The target is a quercetin dioxygenase-like cupin family protein from Amorphus.

Target sequence: MPRPWHLMTATLGAVLLSSASLMAEPGSVVVKKVLETTETASGRPITVPPHPELTVSTYTIPAHESLAMHKHPYARYAYVLEGRITVETLTGERFDYETGDVIVEVIDQWHLGRTGDGPARLLVIDQTPPGASATILKDKSATE

Starting nanobody, numbered sequentially along the chain: EVQLVESGGGLVQAGGSLRLSCVASGITVSDHTLAWYRQPPGNERDWVATIDGDETYYADSVKGRFTVSRDNAKNTLYLQMNSLEPEDTATYYCWDLQLEIWGQGTLVTVSS

Predicted complex (target, then binder):
């Protein structure tokens, strides 16, 4: 016996056609604003040193990793290329990020980053005074 | 297996004091960043205090009244709570920031 699923398929097709009344033009430039802010993740003002040195890095962080407690005295931004990362400060703030998110890192606040069940990859952008270190480790261990 | 076990909760009158304990196993408390959180009845969990190395941090609502500390020999985290107020009524939890592990909680009730 023929089943009415072919009739429902035709109905769904008509609904899809109504949503596609205008097709996007091929080759058009599309601009999507991902973030616009004057503040870091913790709500403090973003500050940038005059005449900064720009450093761009990629970070590959394994699954189940907890990075050392650290801080950035200068502006740091990150884009999550893949995966998820959680940032937690020593004052109980927690920020969760996933692929496609922009991180405006807390400035001069102790924090750590964590991955869960999957790895994370980040594009990291620092703007520091020339020759300055972007990262200060909290524990004075030589490995920090 | 890592465990955090809280104790020392109970009923106390406003203005009173109480010390909570969090006994850790499977970690060394001096190597970890540890915190106290509390969950008032019917509300979300709120951050109370953090200890990391020699440094301590406090929520504004508890500054000057609460003190976080640890005893490395006993592998135990403490929360000394003084000048207790009815708003401090909550279940108090121990938290390991690196491992994302909670204890079971201990109930503190502050009567007016």

All structures and outcomes described here are computed predictions rather than measurements, and real binding may differ.

The first variant carries Leu97Met in the binder's CDR3, where leucine rests against target Glu88 and hydrogen bonds through its backbone to target Arg114. The predicted effect on affinity is beneficial, and the variant becomes the incumbent, the design on which further substitutions are made. Met97 keeps both contacts and also reaches target Met69 and Leu112, while binder Thr33 and Asp52 engage target Lys140. The longer, flexible side chain probably fits this nonpolar patch better.

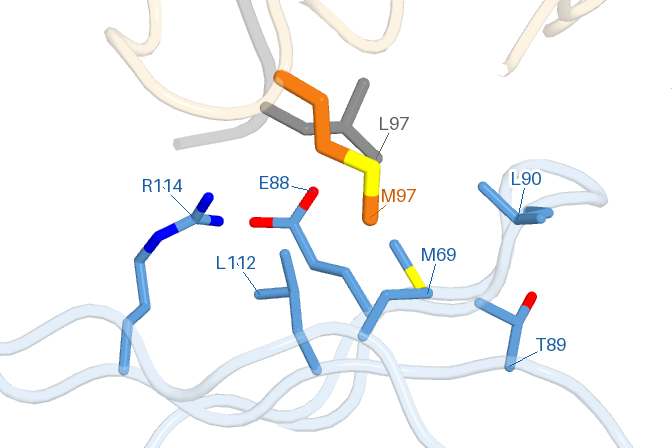
Leu97Met, with the old side chain gray, the new one orange and target residues blue, including Met69, Glu88, Leu112 and Arg114. These views use one predicted model apiece and draw its polar contacts as dashes; only those that persist from model to model count as bonds in the text.

Asp31Ala alters a CDR1 residue whose backbone hydrogen bonds to target Lys140. In the prediction it neither helps nor hurts binding, so the incumbent stands. Ala31 only grazes Lys140, which suggests that neither the hydrogen bond nor the carboxylate contributes much.

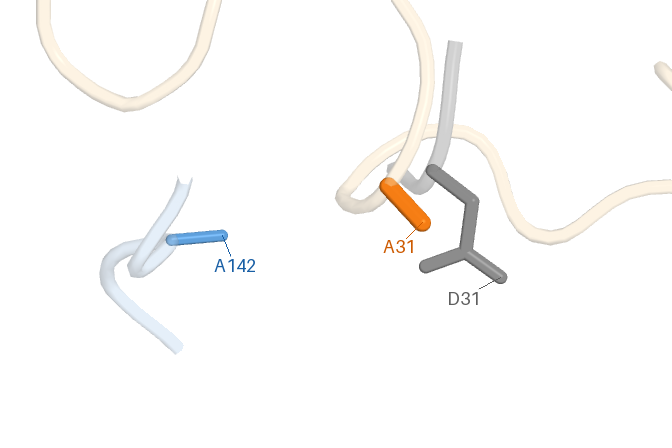
Asp31Ala, shown with target Ala142.

Thr50Leu replaces a CDR2 threonine that lies against target Leu90 and hydrogen bonds to its backbone. Predicted binding is sharply down relative to the incumbent, and the substitution is dropped. The variant cannot be placed reliably on the target. Leucine is bulkier and has no hydroxyl, so it may both crowd the site and leave a backbone group without a partner.

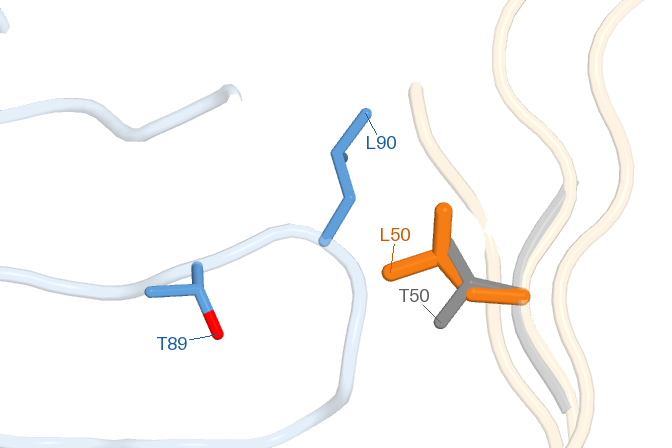
Thr50Leu laid onto the earlier design's pose, with target Thr89 and Leu90.

Asp52Tyr changes a CDR2 aspartate that touches target Leu90 and forms salt bridges with target Lys138 and Lys140. According to the model, it probably boosts affinity, and it is carried forward. Tyr52 lies against target Met69, Leu90 and both lysines, and hydrogen bonds to the Lys138 backbone. Binder Tyr37 and Trp95 also gain hydrogen bonds to target Glu88. Burying nonpolar surface under the ring appears to outweigh the lost charge pairs.

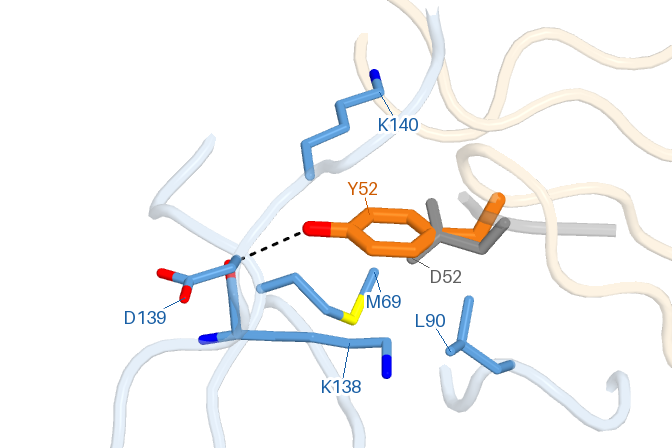
Asp52Tyr among target Met69, Leu90, Lys138, Asp139 and Lys140.

Glu55Thr acts on the CDR2 residue that still forms a salt bridge with target Lys138. With this substitution the interface is expected to become much weaker, and the incumbent is retained. The short, neutral threonine scarcely reaches Lys138, and binder Tyr37 and Trp95 lose contacts with target Glu88. Loss of the charge pair is the likely cause.

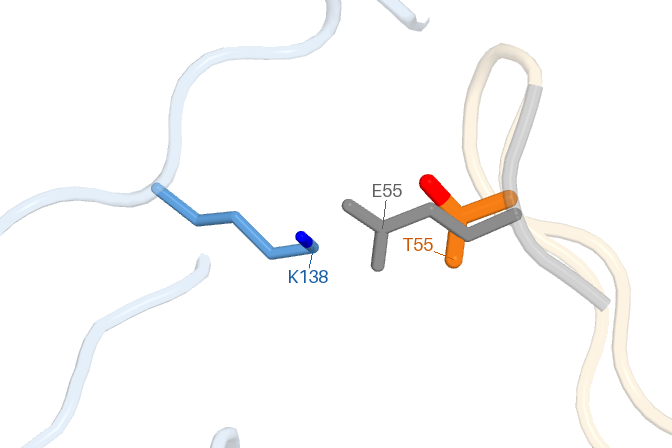
Glu55Thr, shown with target Lys138.

The next variant combines Tyr52Lys, Glu55Asp, Trp95Asp and Glu100Tyr. In CDR2, Tyr52 covers the target patch around Leu90 and Glu55 pairs with target Lys138. In CDR3, Trp95 contacts target Glu88 and Arg94, and Glu100 pairs with target Arg114. The computed effect on affinity is strongly detrimental, and none of the substitutions is kept. No dependable binding pose emerges. A lysine near target lysines, an aspartate near Glu88 and the loss of aromatic packing could each contribute, but their effects cannot be separated.

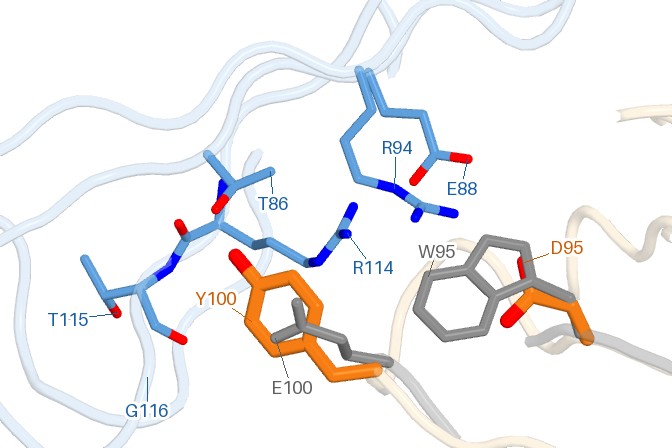
Glu100Tyr and Trp95Asp laid onto the earlier design's pose, near target Glu88, Arg94 and Arg114.

Thr33Lys, Gly53Ala, Tyr57Trp and Met97Leu are made together. Binder Thr33 lightly touches target Met69 and Leu90, and binder Gly53 skims target Lys140. Binder Tyr57 rests on target Leu90 and Thr91, while Met97 spans target Met69, Glu88, Thr89 and Leu112. When modelled, the combination hurts binding severely and is discarded. Its placement is too uncertain to assign contacts. Reversing the earlier gain at position 97, adding bulk or putting charge beside nonpolar residues may all play a part.

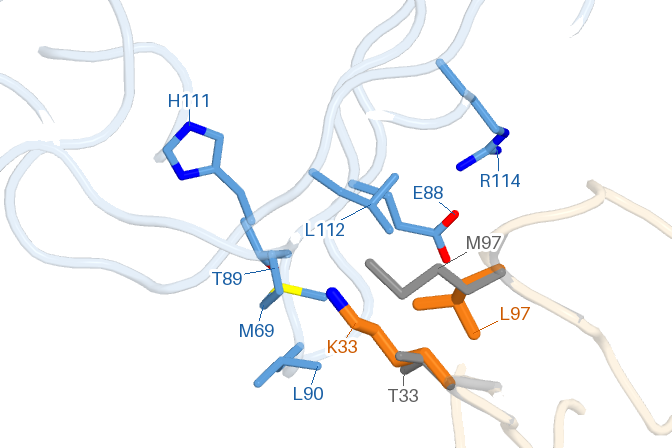
Met97Leu and Thr33Lys laid onto the earlier design's pose, near target Met69, Glu88, Leu90 and Leu112.

Glu100Asp shortens the CDR3 side chain that lies along target Arg114 and forms a salt bridge with it. Predicted binding is up, and this variant becomes the incumbent. Asp100 retains Arg114 and adds a salt bridge to target Arg94. Engaging both arginines seems to outweigh its closeness to the like-charged target Glu88, as well as the loss of the hydrogen bonds from binder Tyr37 and Trp95 to that residue.

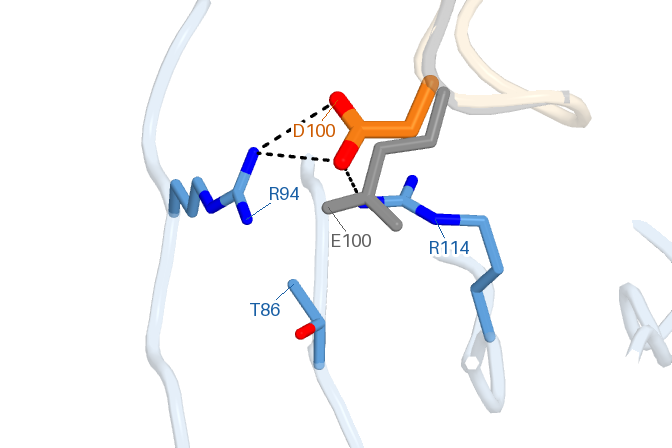
Glu100Asp, shown with target Thr86, Arg94 and Arg114.

Gly53Pro replaces a CDR2 glycine that now makes only glancing contact with target Ser141. The model indicates that it probably lowers affinity greatly, so glycine stays. No trustworthy pose is obtained. Proline restricts the backbone and removes its amide hydrogen, which could distort the loop that presents binder Tyr52 and Glu55.

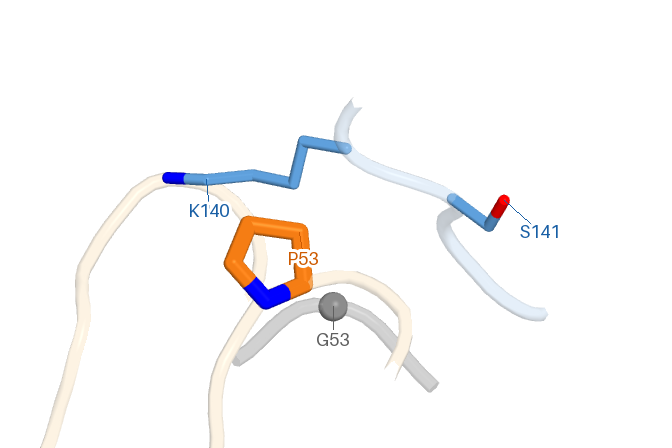
Gly53Pro laid onto the earlier design's pose, with target Lys140 and Ser141.

Gln98Glu puts a negative charge on a CDR3 residue that sits against target Ser66. The interface is predicted to become much weaker, and the incumbent is unchanged. Glu98 makes a backbone hydrogen bond to Ser66 and binder Met97 gains some packing, but binder Asp100 loses its salt bridge to target Arg94. In this sequence context, the extra acid may unsettle the neighbouring charge pairing.

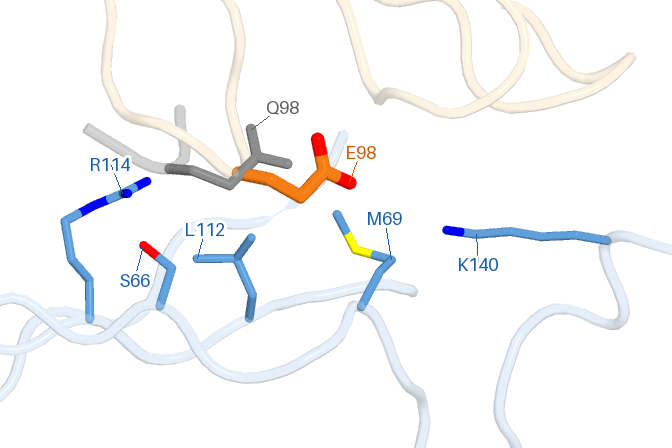
Gln98Glu, with target residues including Ser66, Leu112 and Arg114.

Asp54Met exchanges a CDR2 aspartate in contact with target Ser141 for a nonpolar residue. The expected effect on affinity is strongly detrimental, and aspartate is kept. Met54 lies against target Ala142 instead, with no other contacts changed. The contacts do not explain so large a loss.

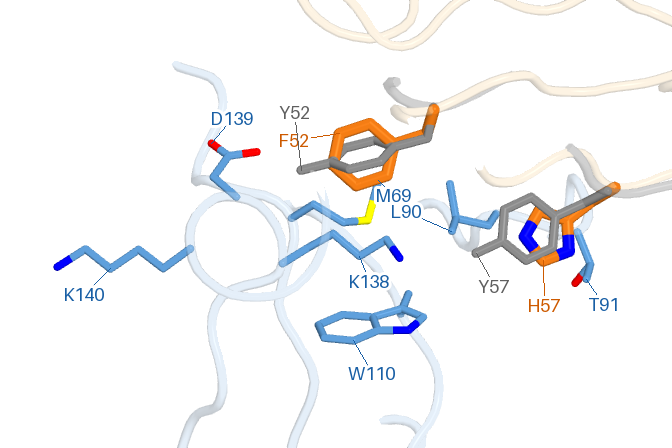
Tyr52Phe and Tyr57His, with target residues including Met69, Leu90, Thr91 and Lys138.

Just before that substitution in the series, and against the same incumbent, comes the combination Ser30Arg, Tyr52Phe, Tyr57His and Asp100Trp. Binder Ser30 grazes target Lys140, Tyr52 hydrogen bonds to the target Lys138 backbone, Tyr57 rests on target Leu90 and Thr91, and Asp100 pairs with both target arginines. In the model this set hurts binding severely, so it is not adopted. No reliable pose is found. Losing the Tyr52 hydroxyl or the Asp100 charge is a plausible cause, though neither is isolated.

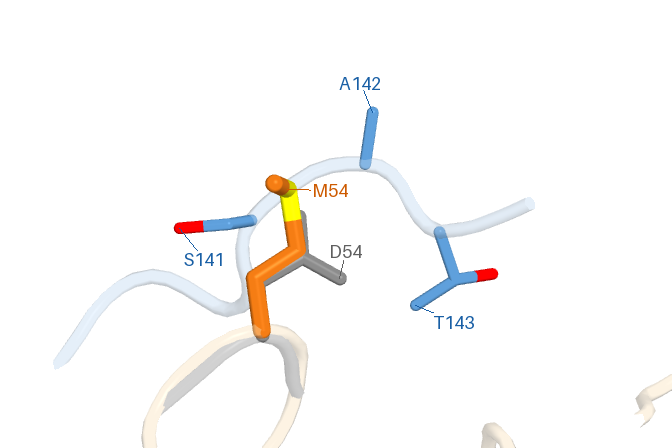
Asp54Met, with the old binder laid onto the new pose beside target Ser141, Ala142 and Thr143.

Another variant combines Asp31Ala, Glu55Asp, Gln98Glu and Leu99Lys. Beforehand, the binder's Asp31 backbone bonds to target Lys140, Glu55 pairs with target Lys138, Gln98 touches target Ser66, and Leu99 hardly meets target Arg114. Predicted binding is up, and all four substitutions enter the incumbent. Ala31 keeps the backbone bond, Asp55 keeps the salt bridge, Glu98 contacts target Ser66 and Leu112, and Lys99 stays peripheral. Unlike with Gln98Glu alone, the bridge from binder Asp100 to target Arg94 survives. Adding Lys99 or removing Asp31 may offset the new negative charge, but no single substitution can be credited.

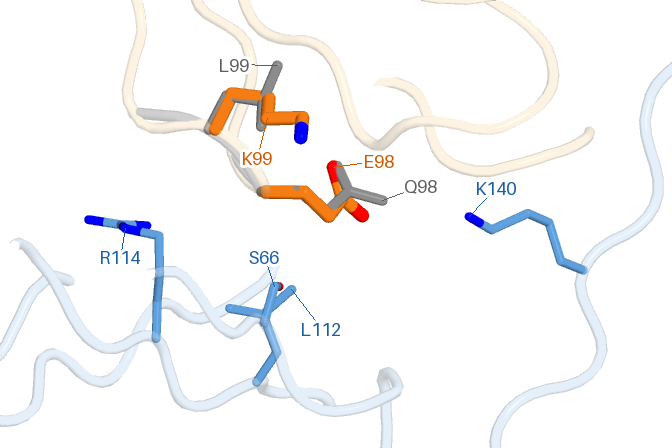
Gln98Glu and Leu99Lys, shown with target Ser66, Leu112, Arg114 and Lys140.

Gly53Tyr places a large ring where the binder's glycine just brushes target Lys140. According to the model, it probably does not alter affinity, and it is not carried forward. Tyr53 lies against target Lys140 and Ser141, but binder Ala31 and Tyr52 lose their hydrogen bonds to the same target loop. Gains and losses appear to cancel. The tolerance of tyrosine suggests that proline's problem is backbone geometry rather than size.

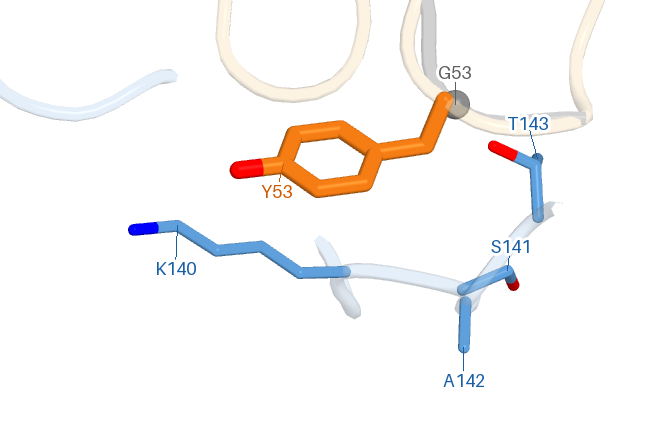
Gly53Tyr, shown with target Lys140, Ser141, Ala142 and Thr143.

Asp55Ser replaces the binder carboxylate paired with target Lys138 by a hydroxyl. The interface is expected to become weaker, so Asp55 remains. Ser55 hydrogen bonds to Lys138 and to the backbone of target Ala142. These neutral bonds apparently do not make up for the salt bridge, in agreement with Glu55Thr.

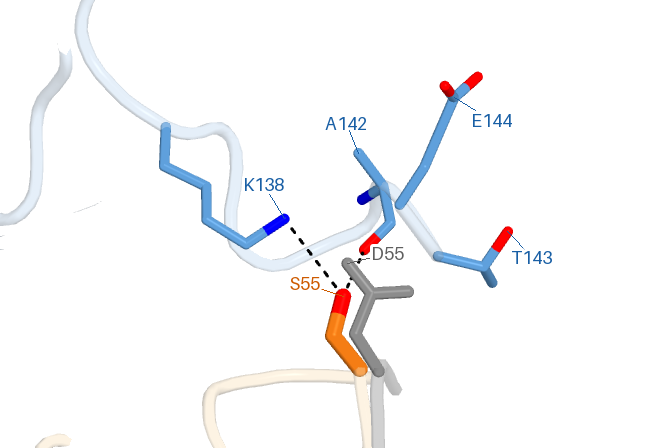
Asp55Ser, shown with target Lys138, Ala142, Thr143 and Glu144.

Ser30Asn changes a CDR1 residue in marginal contact with target Lys140. No effect on affinity is expected, and the incumbent stands. Asn30 is just as peripheral, which probably explains the lack of change.

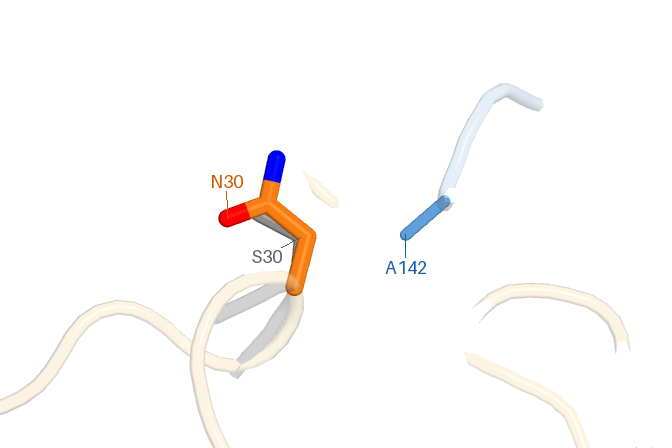
Ser30Asn, shown with target Ala142.

The best design overall carries Asp31Ala, Asp52Tyr, Glu55Asp, Leu97Met, Gln98Glu, Leu99Lys and Glu100Asp. It is predicted to bind far better than the starting nanobody, and its interface is modelled with confidence.

Final sequence: EVQLVESGGGLVQAGGSLRLSCVASGITVSAHTLAWYRQPPGNERDWVATIYGDDTYYADSVKGRFTVSRDNAKNTLYLQMNSLEPEDTATYYCWDMEKDIWGQGTLVTVSS

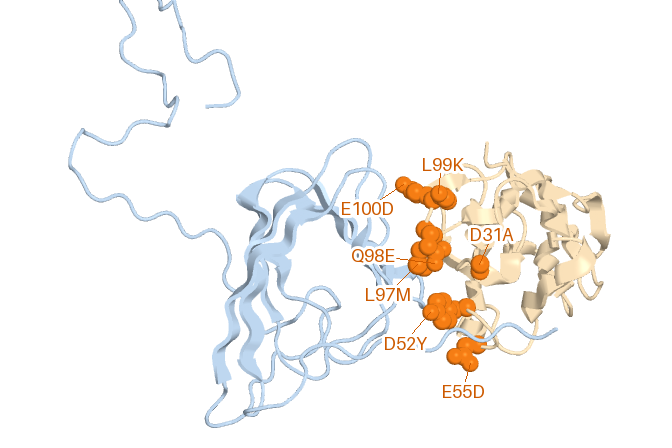
The whole final complex, with the target pale blue, the binder pale orange and side chains that differ from the start as orange spheres.

The predictions favor a binder that covers the target's nonpolar Met69, Leu90 and Leu112 and meets the nearby basic residues with acids. On the binder, tyrosine at 52 and methionine at 97 supply the packing. An acid at 55 pairs with target Lys138, and the short aspartate at 100 engages target Arg94 and Arg114. Small, polar Thr50 bonds to the target Leu90 backbone, and aspartate is preferred over methionine at 54. Binder Trp47, Tyr57 and Trp95 add aromatic contacts along target Glu88 to Gly92, although none is tested alone. Binder positions 30 and 31 tolerate the modest changes tried singly.

The predictions disfavor leucine at binder position 50, proline at 53 and neutral residues at 55. They also disfavor glutamate at 98 without its accompanying substitutions, and combinations that change the chemistry of several central contacts at once.